Nanobody variants against Immunity protein 50

The target is Immunity protein 50 from Bacillales, or possibly one domain of it. The site combines helices, strands and loops, with basic side chains lying beside aromatic ones.

Target sequence: MWCEFLQRNKFLSSLYAGEVPKLLNVRMAEIKLSDDGRKFTVFFNMPRFADIPPSKWISLGYNTVFVELAFVDITEIMIKSSGGKYRGNIEIQKNEDGKFEVCISGTVEINLTADFGIVKEVTGYISETPE

Starting nanobody: QVQLVETGGGLVQPGGSLRLSCTASGFTFPSDYEYWVRQAPGKGLEWLSGINLDDGDPSYARSVKGRFTISRDNAKNTLYLQMNSLQPDDTAVYFCVKDTFSLDEGEEDDYWGQGTQVTVSS

The predicted pose of the binder on its target:
């Protein structure tokens, strides 16, 4: 499970029965590299809606889960982007040294190593093209 | 209605130590992650250390690892930051942050204190 070692993963995990979905062919709305290259943030839609949505989300008719992840104290990062809409696979692992290795592949390619990873925000909304 | 109050800041000489405390007053909210950030003059916010409330597992930014220790007193609902070997570039306003979420409403909220000044100078 890709979010197992991320901090603040409890709300995200509560939305799904069993394991949180793998991040395959996800739509990434934004990527950010900040803090002199020490912080990387990615914003994306989950590949499917919550299995166990909050009551308010049901009432509001939400059909999409939107997630912000942040990785901090980056040792190394490579980003290759030619513009356009970002879509791809996000793989997140914690290696034997206790560092996060993040690999994003698709219409953008990103490889990074970081000391710390966190689920910054999880929200719902209505998308005309739910994914 | 809920206030987070940081205490323990002040003026200290290089190499000194301070212990910051963050106590909620009013109604307390359930949280799953609590952390410290700082803002040095003219700079952005810098995350320093956080603690997972499920297992008590601490995390530290590279810049403070080995010098700062985060801890929590669950009975007092108080978050601490023990800061040792302080240097002039640790001078900043220090904030505690408590993250909360509601399973029924599907909302995540951050609660911030007003900050406490730490000044390290000879």
């Amino acid at each position: 499970m890709w979010c197992e070692f991320l901090q603040r993963n409890k709300f995200l995990s509560s939305l799904y029965a069993g394991e949180v979905p793998k991040l395959l062919n996800v739509r990434m709305a934004e990527i950010k590299l900040s803090d002199d290259g020490r912080k990387f943030t990615v914003f994306f839609n989950m590949p499917r809606f919550a299995d166990i949505p909050p009551s308010k989300w049901i009432s509001l008719g939400y059909n999409t889960v939107f997630v912000e992840l942040a990785f901090v104290d980056i040792t190394e990062i490579m980003i290759k982007s030619s513009g356009g809409k970002y879509r791809g696979n996000i793989e997140i692992q914690k290696n034997e040294d206790g560092k996060f290795e993040v690999c994003i592949s698709g219409t953008v390619e990103i490889n990074l190593t970081a000391d710390f990873g966190i689920v910054k925000e999880v929200t719902g909304y209505i998308s005309e093209t739910p994914e | 209605q809920v206030q987070l109050v940081e205490t323990g800041g002040g003026l200290v000489q290089p190499g000194g130590s301070l212990r910051l405390s963050c106590t909620a007053s009013g109604f307390t909210f359930p949280s799953d992650y609590e952390y410290w950030v700082r803002q040095a003059p003219g700079k952005g916010l810098e995350w320093l250390s956080g603690i997972n409330l499920d297992d008590g597992d601490p995390s530290y930014a590279r810049s403070v690892k080995g010098r700062f220790t985060i801890s929590r007193d669950n009975a007092k609902n108080t978050l601490y930051l023990q800061m040792n070997s302080l240097q002039p570039d640790d001078t900043a306003v220090y904030f505690c942050v408590k993250d909360t979420f509601s399973l029924d409403e599907g909302e995540e909220d951050d609660y911030w204190g007003q900050g406490t000044q730490v000044t390290v100078s000879s």

Every structure and outcome here comes from comparing computed complexes, and none is measured. Numbering runs sequentially along each chain rather than by an antibody scheme. Edits are always to the binder, and the parent is the best design so far.

1. S102D changes a CDR3 serine that only grazes target Phe11. Relative to the parent, it is predicted to make a poorer binder. The variant cannot be placed confidently, and so faint an original contact does not explain the loss.

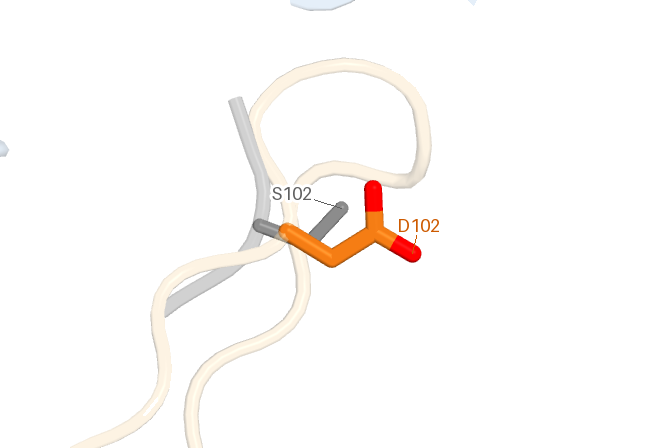
S102D, with the old side chain gray and the new one orange; target residues, blue in the close-ups, are too distant to appear. Each close-up shows one of several predicted models, with close polar atoms joined by dashes; the text goes by what most predictions agree on, which may be fewer bonds.

2. N52I replaces a CDR2 asparagine that hydrogen-bonds to target Gln7. For predicted binding, the edit is strongly detrimental. No reliable pose emerges, plausibly because the branched, nonpolar isoleucine cannot supply the amide's hydrogen bond.

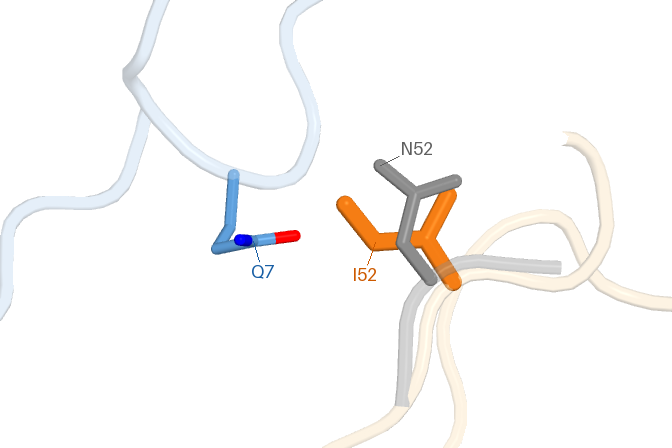
N52I laid onto the parent's pose, beside target Gln7.

3. F101I exchanges a CDR3 ring that rests against target Lys10 and Phe11. Introducing it is expected to lower binding. The new contacts are uncertain, but hydrophobicity alone seems insufficient: a broad ring probably covers these residues better.

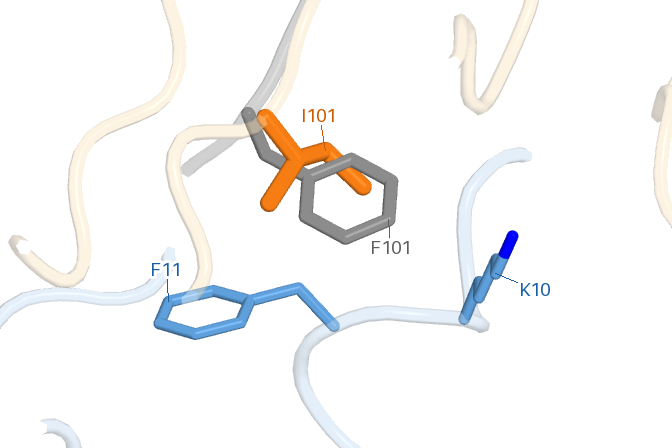
F101I with target Lys10 and Phe11.

4. D99S alters a CDR3 aspartate that lies against target Arg8 and forms a salt bridge with it. With the edit in place, modelled binding is much stronger, and this variant becomes the parent. Ser99 still touches Arg8 and hydrogen-bonds to it, while binder Asn52 gains bonds to the backbone of target Leu6 and Arg8. A small neutral group may cost less to bury than a carboxylate and let the neighbouring loop settle.

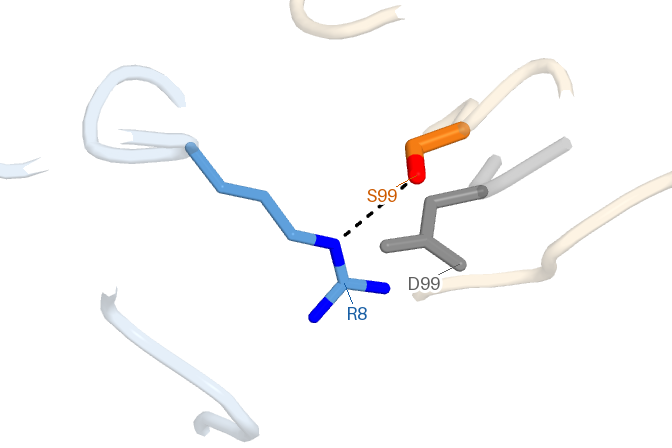
D99S with target Arg8.

5. N52D and S99D come together. Binder Asn52 touches target Gln7 and bonds to the backbone on either side of it, while binder Ser99 bonds to target Arg8. The pair is predicted to make a far poorer binder, with no dependable pose. Restoring Asp99 could account for this by itself, so the effect of Asp52 is unresolved.

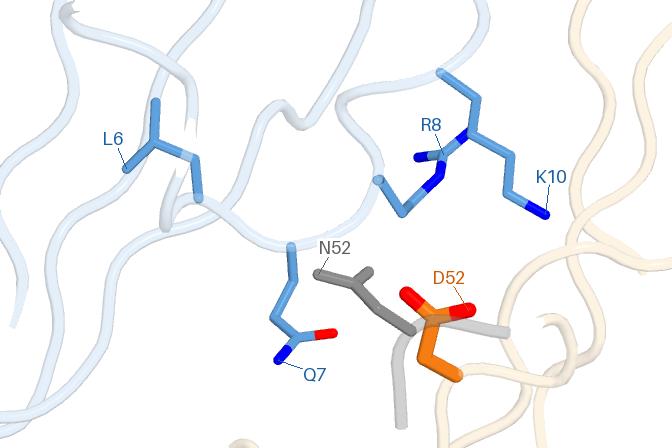
N52D with target Leu6, Gln7, Arg8 and Lys10.

6. E108M replaces a CDR3 glutamate that touches target Arg8 and Phe11, forms a salt bridge with that arginine and bonds to the backbone of target Val122. For computed binding, the edit is beneficial, and it is carried forward. Met108 gives up the polar bonds but lies against target Arg8, Phe11, Glu121 and Val122. This patch apparently rewards a long, flexible, nonpolar chain more than a charge pair.

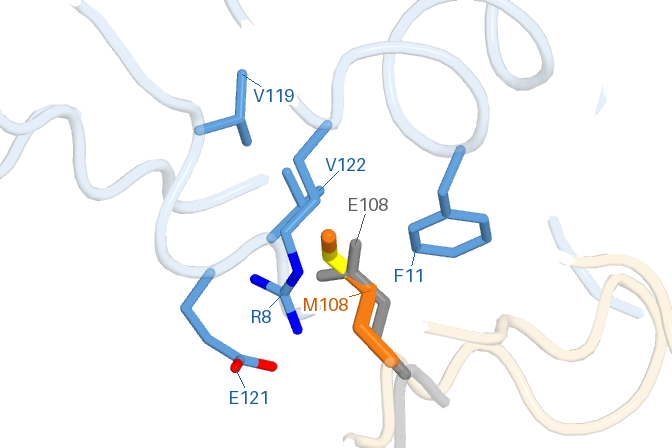
E108M among target Arg8, Phe11, Val119, Glu121 and Val122.

7. D109S changes a CDR3 aspartate that just brushes target Arg8. Introducing it is predicted to leave binding intact, and the parent stays. Serine makes equally little contact, suggesting that this charge contributes little.

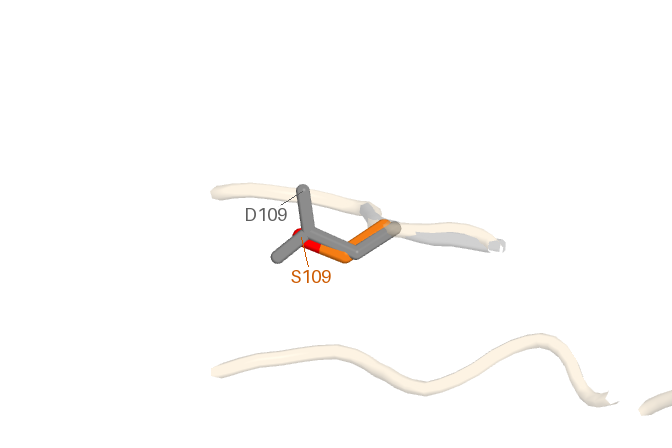
D109S, with no target residue near enough to draw.

8. D57N neutralizes a CDR2 aspartate that forms a salt bridge with target Lys94. Modelled binding is about the same as for the parent, which is retained. Asn57 only skims target Gln7 and Lys94. The bridge seems dispensable, as is common where water competes for both charges.

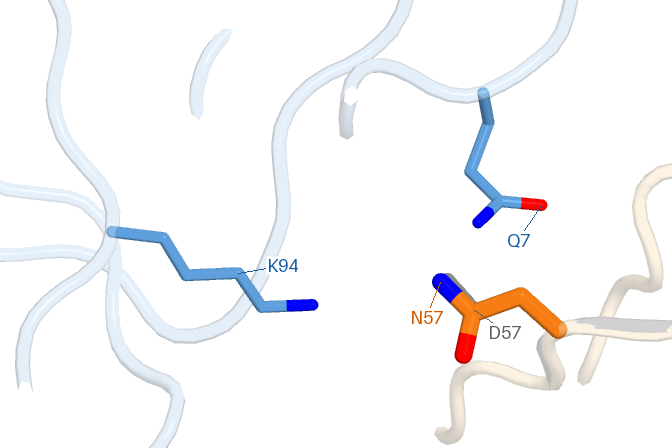
D57N with target Gln7 and Lys94.

9. Y33E and G106W alter two loops. In CDR1, Tyr33 leans on target Gln7, Arg8 and Ile118; in CDR3, the Gly106 backbone hydrogen-bonds to target Trp57. Relative to the parent, the pair makes a much poorer predicted binder. No trustworthy pose results, and the cause could be the lost ring at 33, the added bulk at 106, or both.

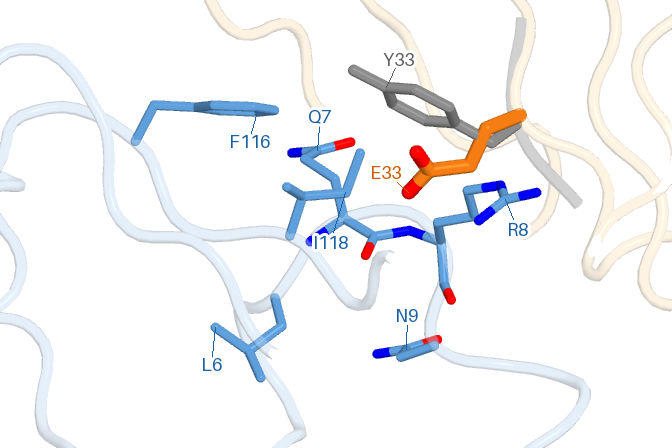
Y33E laid onto the parent's pose, with target residues including Gln7, Arg8, Phe116 and Ile118.

10. G106Y edits only that glycine, whose backbone bonds to target Trp57. For predicted binding, it is strongly detrimental. Tyr106 keeps the bond and adds contact with target Pro54 and Lys56, but binder Asp104 loses its backbone-to-backbone bonds with target Ser55 and Lys56. The ring probably pushes the loop out of alignment.

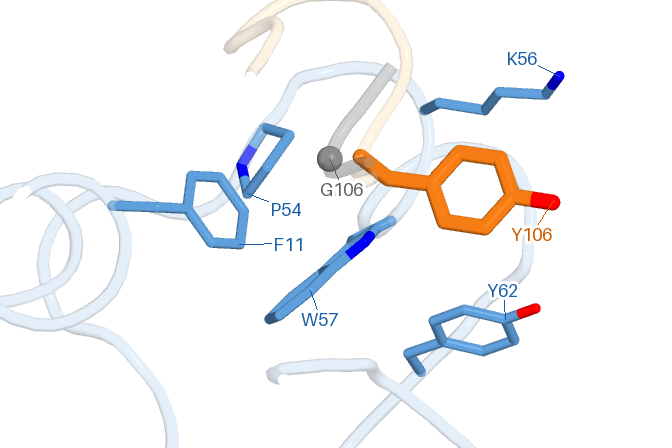
G106Y with target residues including Pro54, Lys56 and Trp57.

11. D104E lengthens the CDR3 residue whose backbone pairs with target Ser55 and Lys56. Introducing it is expected to leave binding essentially unchanged, so the parent stands. Glu104 preserves the pairing, likely because main-chain atoms do the work here.

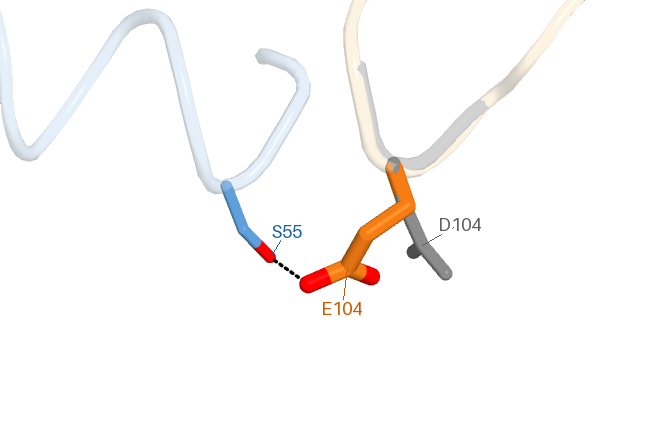
D104E with target Ser55.

12. G106K puts a flexible, charged chain on the glycine that bonds to target Trp57. With it in place, computed binding is far weaker than for the parent. Lys106 touches target Pro54, Lys56 and Trp57, but its own backbone bond and the pairing at binder Asp104 disappear. Since tyrosine disrupts the same pairing, the loop probably needs glycine's small size or backbone freedom.

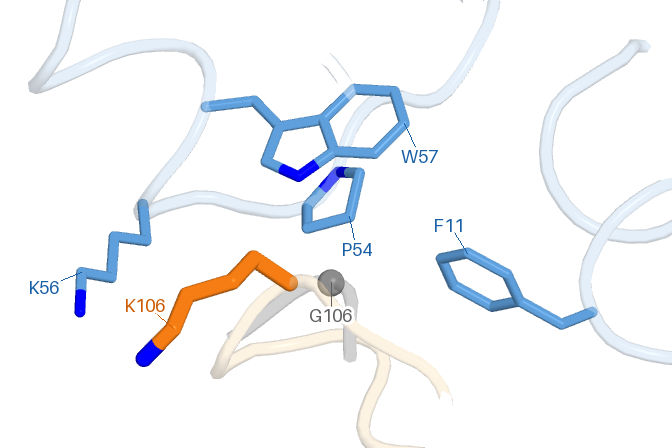
G106K with target Phe11, Pro54, Lys56 and Trp57.

13. M108I replaces the methionine spanning target Arg8, Phe11, Glu121 and Val122. The edit is predicted to make a poorer binder than the parent. Ile108 reaches only Phe11, and the links from binder Asp54 to target Lys10 and the hydrogen bond from binder Ser99 to target Arg8 are lost. The shorter, branched chain seems unable to fill the patch.

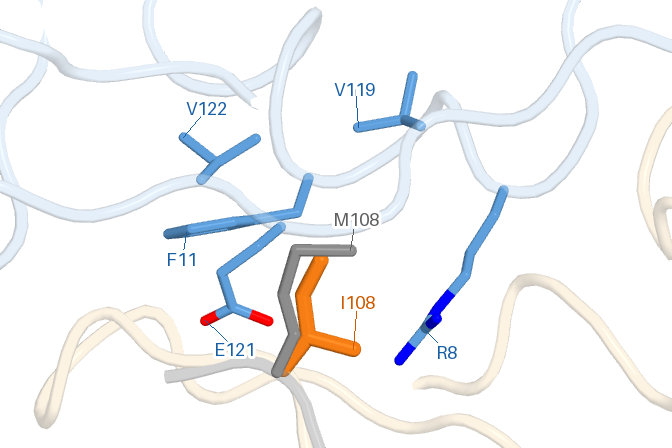
M108I among target Arg8, Phe11, Val119, Glu121 and Val122.

14. D32R reverses the charge of a CDR1 aspartate that touches target Arg8 and Lys10 and bonds to the latter's backbone. For modelled binding, this is severely detrimental. Arg32 finds no lasting contact, and binder Asn52 loses contacts with target Gln7 and Arg8. Repulsion from the two basic residues is a likely cause, though size may also matter.

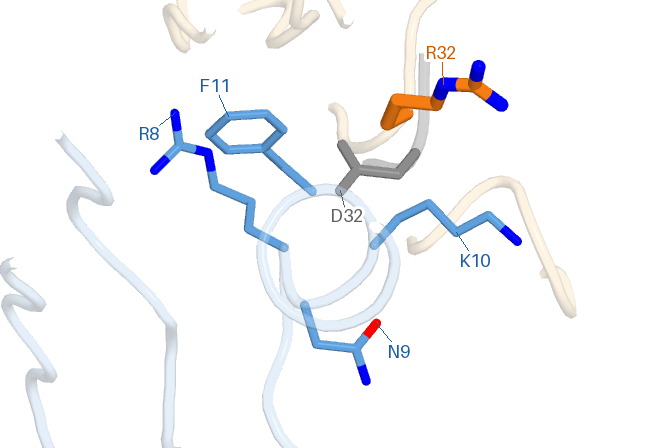
D32R with target Arg8, Asn9, Lys10 and Phe11.

15. D55T and D104I remove two binder charges. Asp55 in CDR2 has no persistent target contact, while the Asp104 backbone pairs with target Ser55 and Lys56. Introducing both is predicted to raise binding, and this variant becomes the parent. Ile104 keeps the pairing, and Thr55 still has no steady partner. Binder Asp32 gains a bond to the backbone of target Asn9 and binder Tyr33 reaches target Phe116, although binder Asn52 loses some contacts. The loops may be resettling, but this variant cannot separate the two edits.

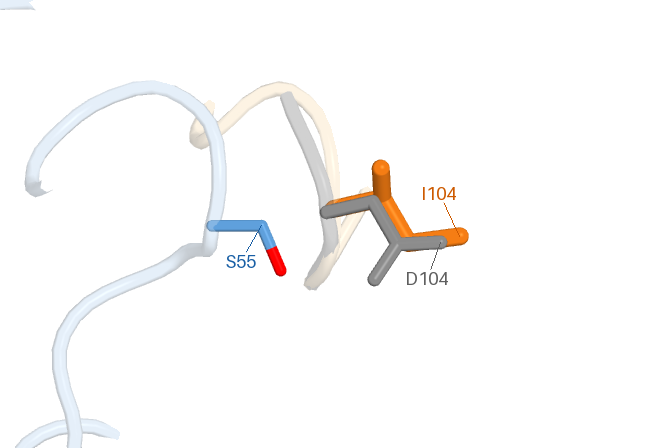
D104I with target Ser55.

16. I104E returns a negative charge to the position paired with target Ser55 and Lys56. With it in place, predicted binding is about the same, and the parent is kept. The Glu104 backbone still bonds to both residues. Glutamate has now matched both aspartate and isoleucine, which points indirectly to D55T as the source of the preceding gain, though no direct contact explains it.

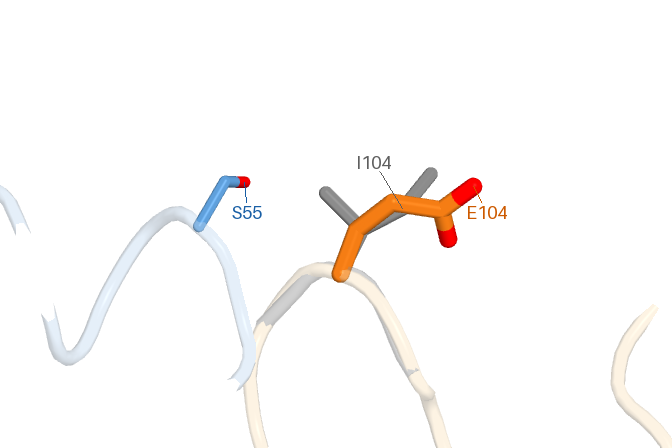
I104E with target Ser55.

The best design overall carries D55T, D99S, D104I and E108M. It has a confidently modelled interface and is predicted to bind far better than the start.

Final nanobody: QVQLVETGGGLVQPGGSLRLSCTASGFTFPSDYEYWVRQAPGKGLEWLSGINLDTGDPSYARSVKGRFTISRDNAKNTLYLQMNSLQPDDTAVYFCVKSTFSLIEGEMDDYWGQGTQVTVSS

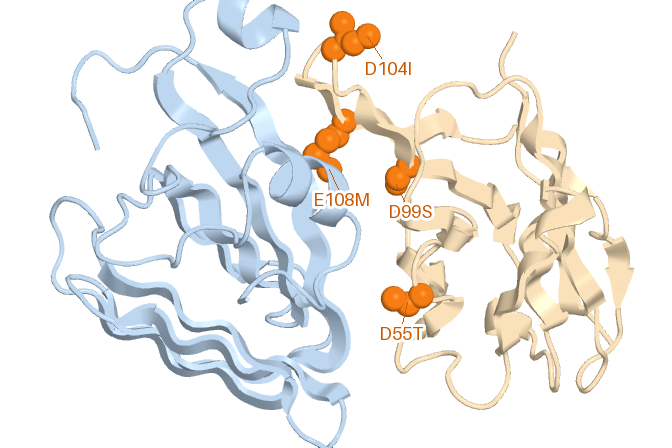
The final complex, with the target pale blue, the binder pale orange and side chains that differ from the start as orange spheres.

The predictions favor a binder that fits closely around target Gln7, Arg8, Lys10 and Phe11. On the binder, that means aspartate at 32, a hydrogen-bonding asparagine at 52, a small neutral serine at 99, an aromatic ring at 101 and a long, unbranched nonpolar chain at 108. Binder Tyr33 and Trp47 also cover target Phe116, and binder Arg62 forms a salt bridge with target Asp115, though none of these is tested alone.

Along target Ser55 to Trp57, the predictions favor backbone hydrogen bonds, with glycine at binder position 106 and some freedom at 104. They argue against bulk at 106, arginine at 32, aspartate at 102, and isoleucine at 52, 101 or 108. They also caution against answering every positive charge with an acid: beside target Arg8, well-fitting neutral residues at binder positions 99 and 108 fare better than salt bridges.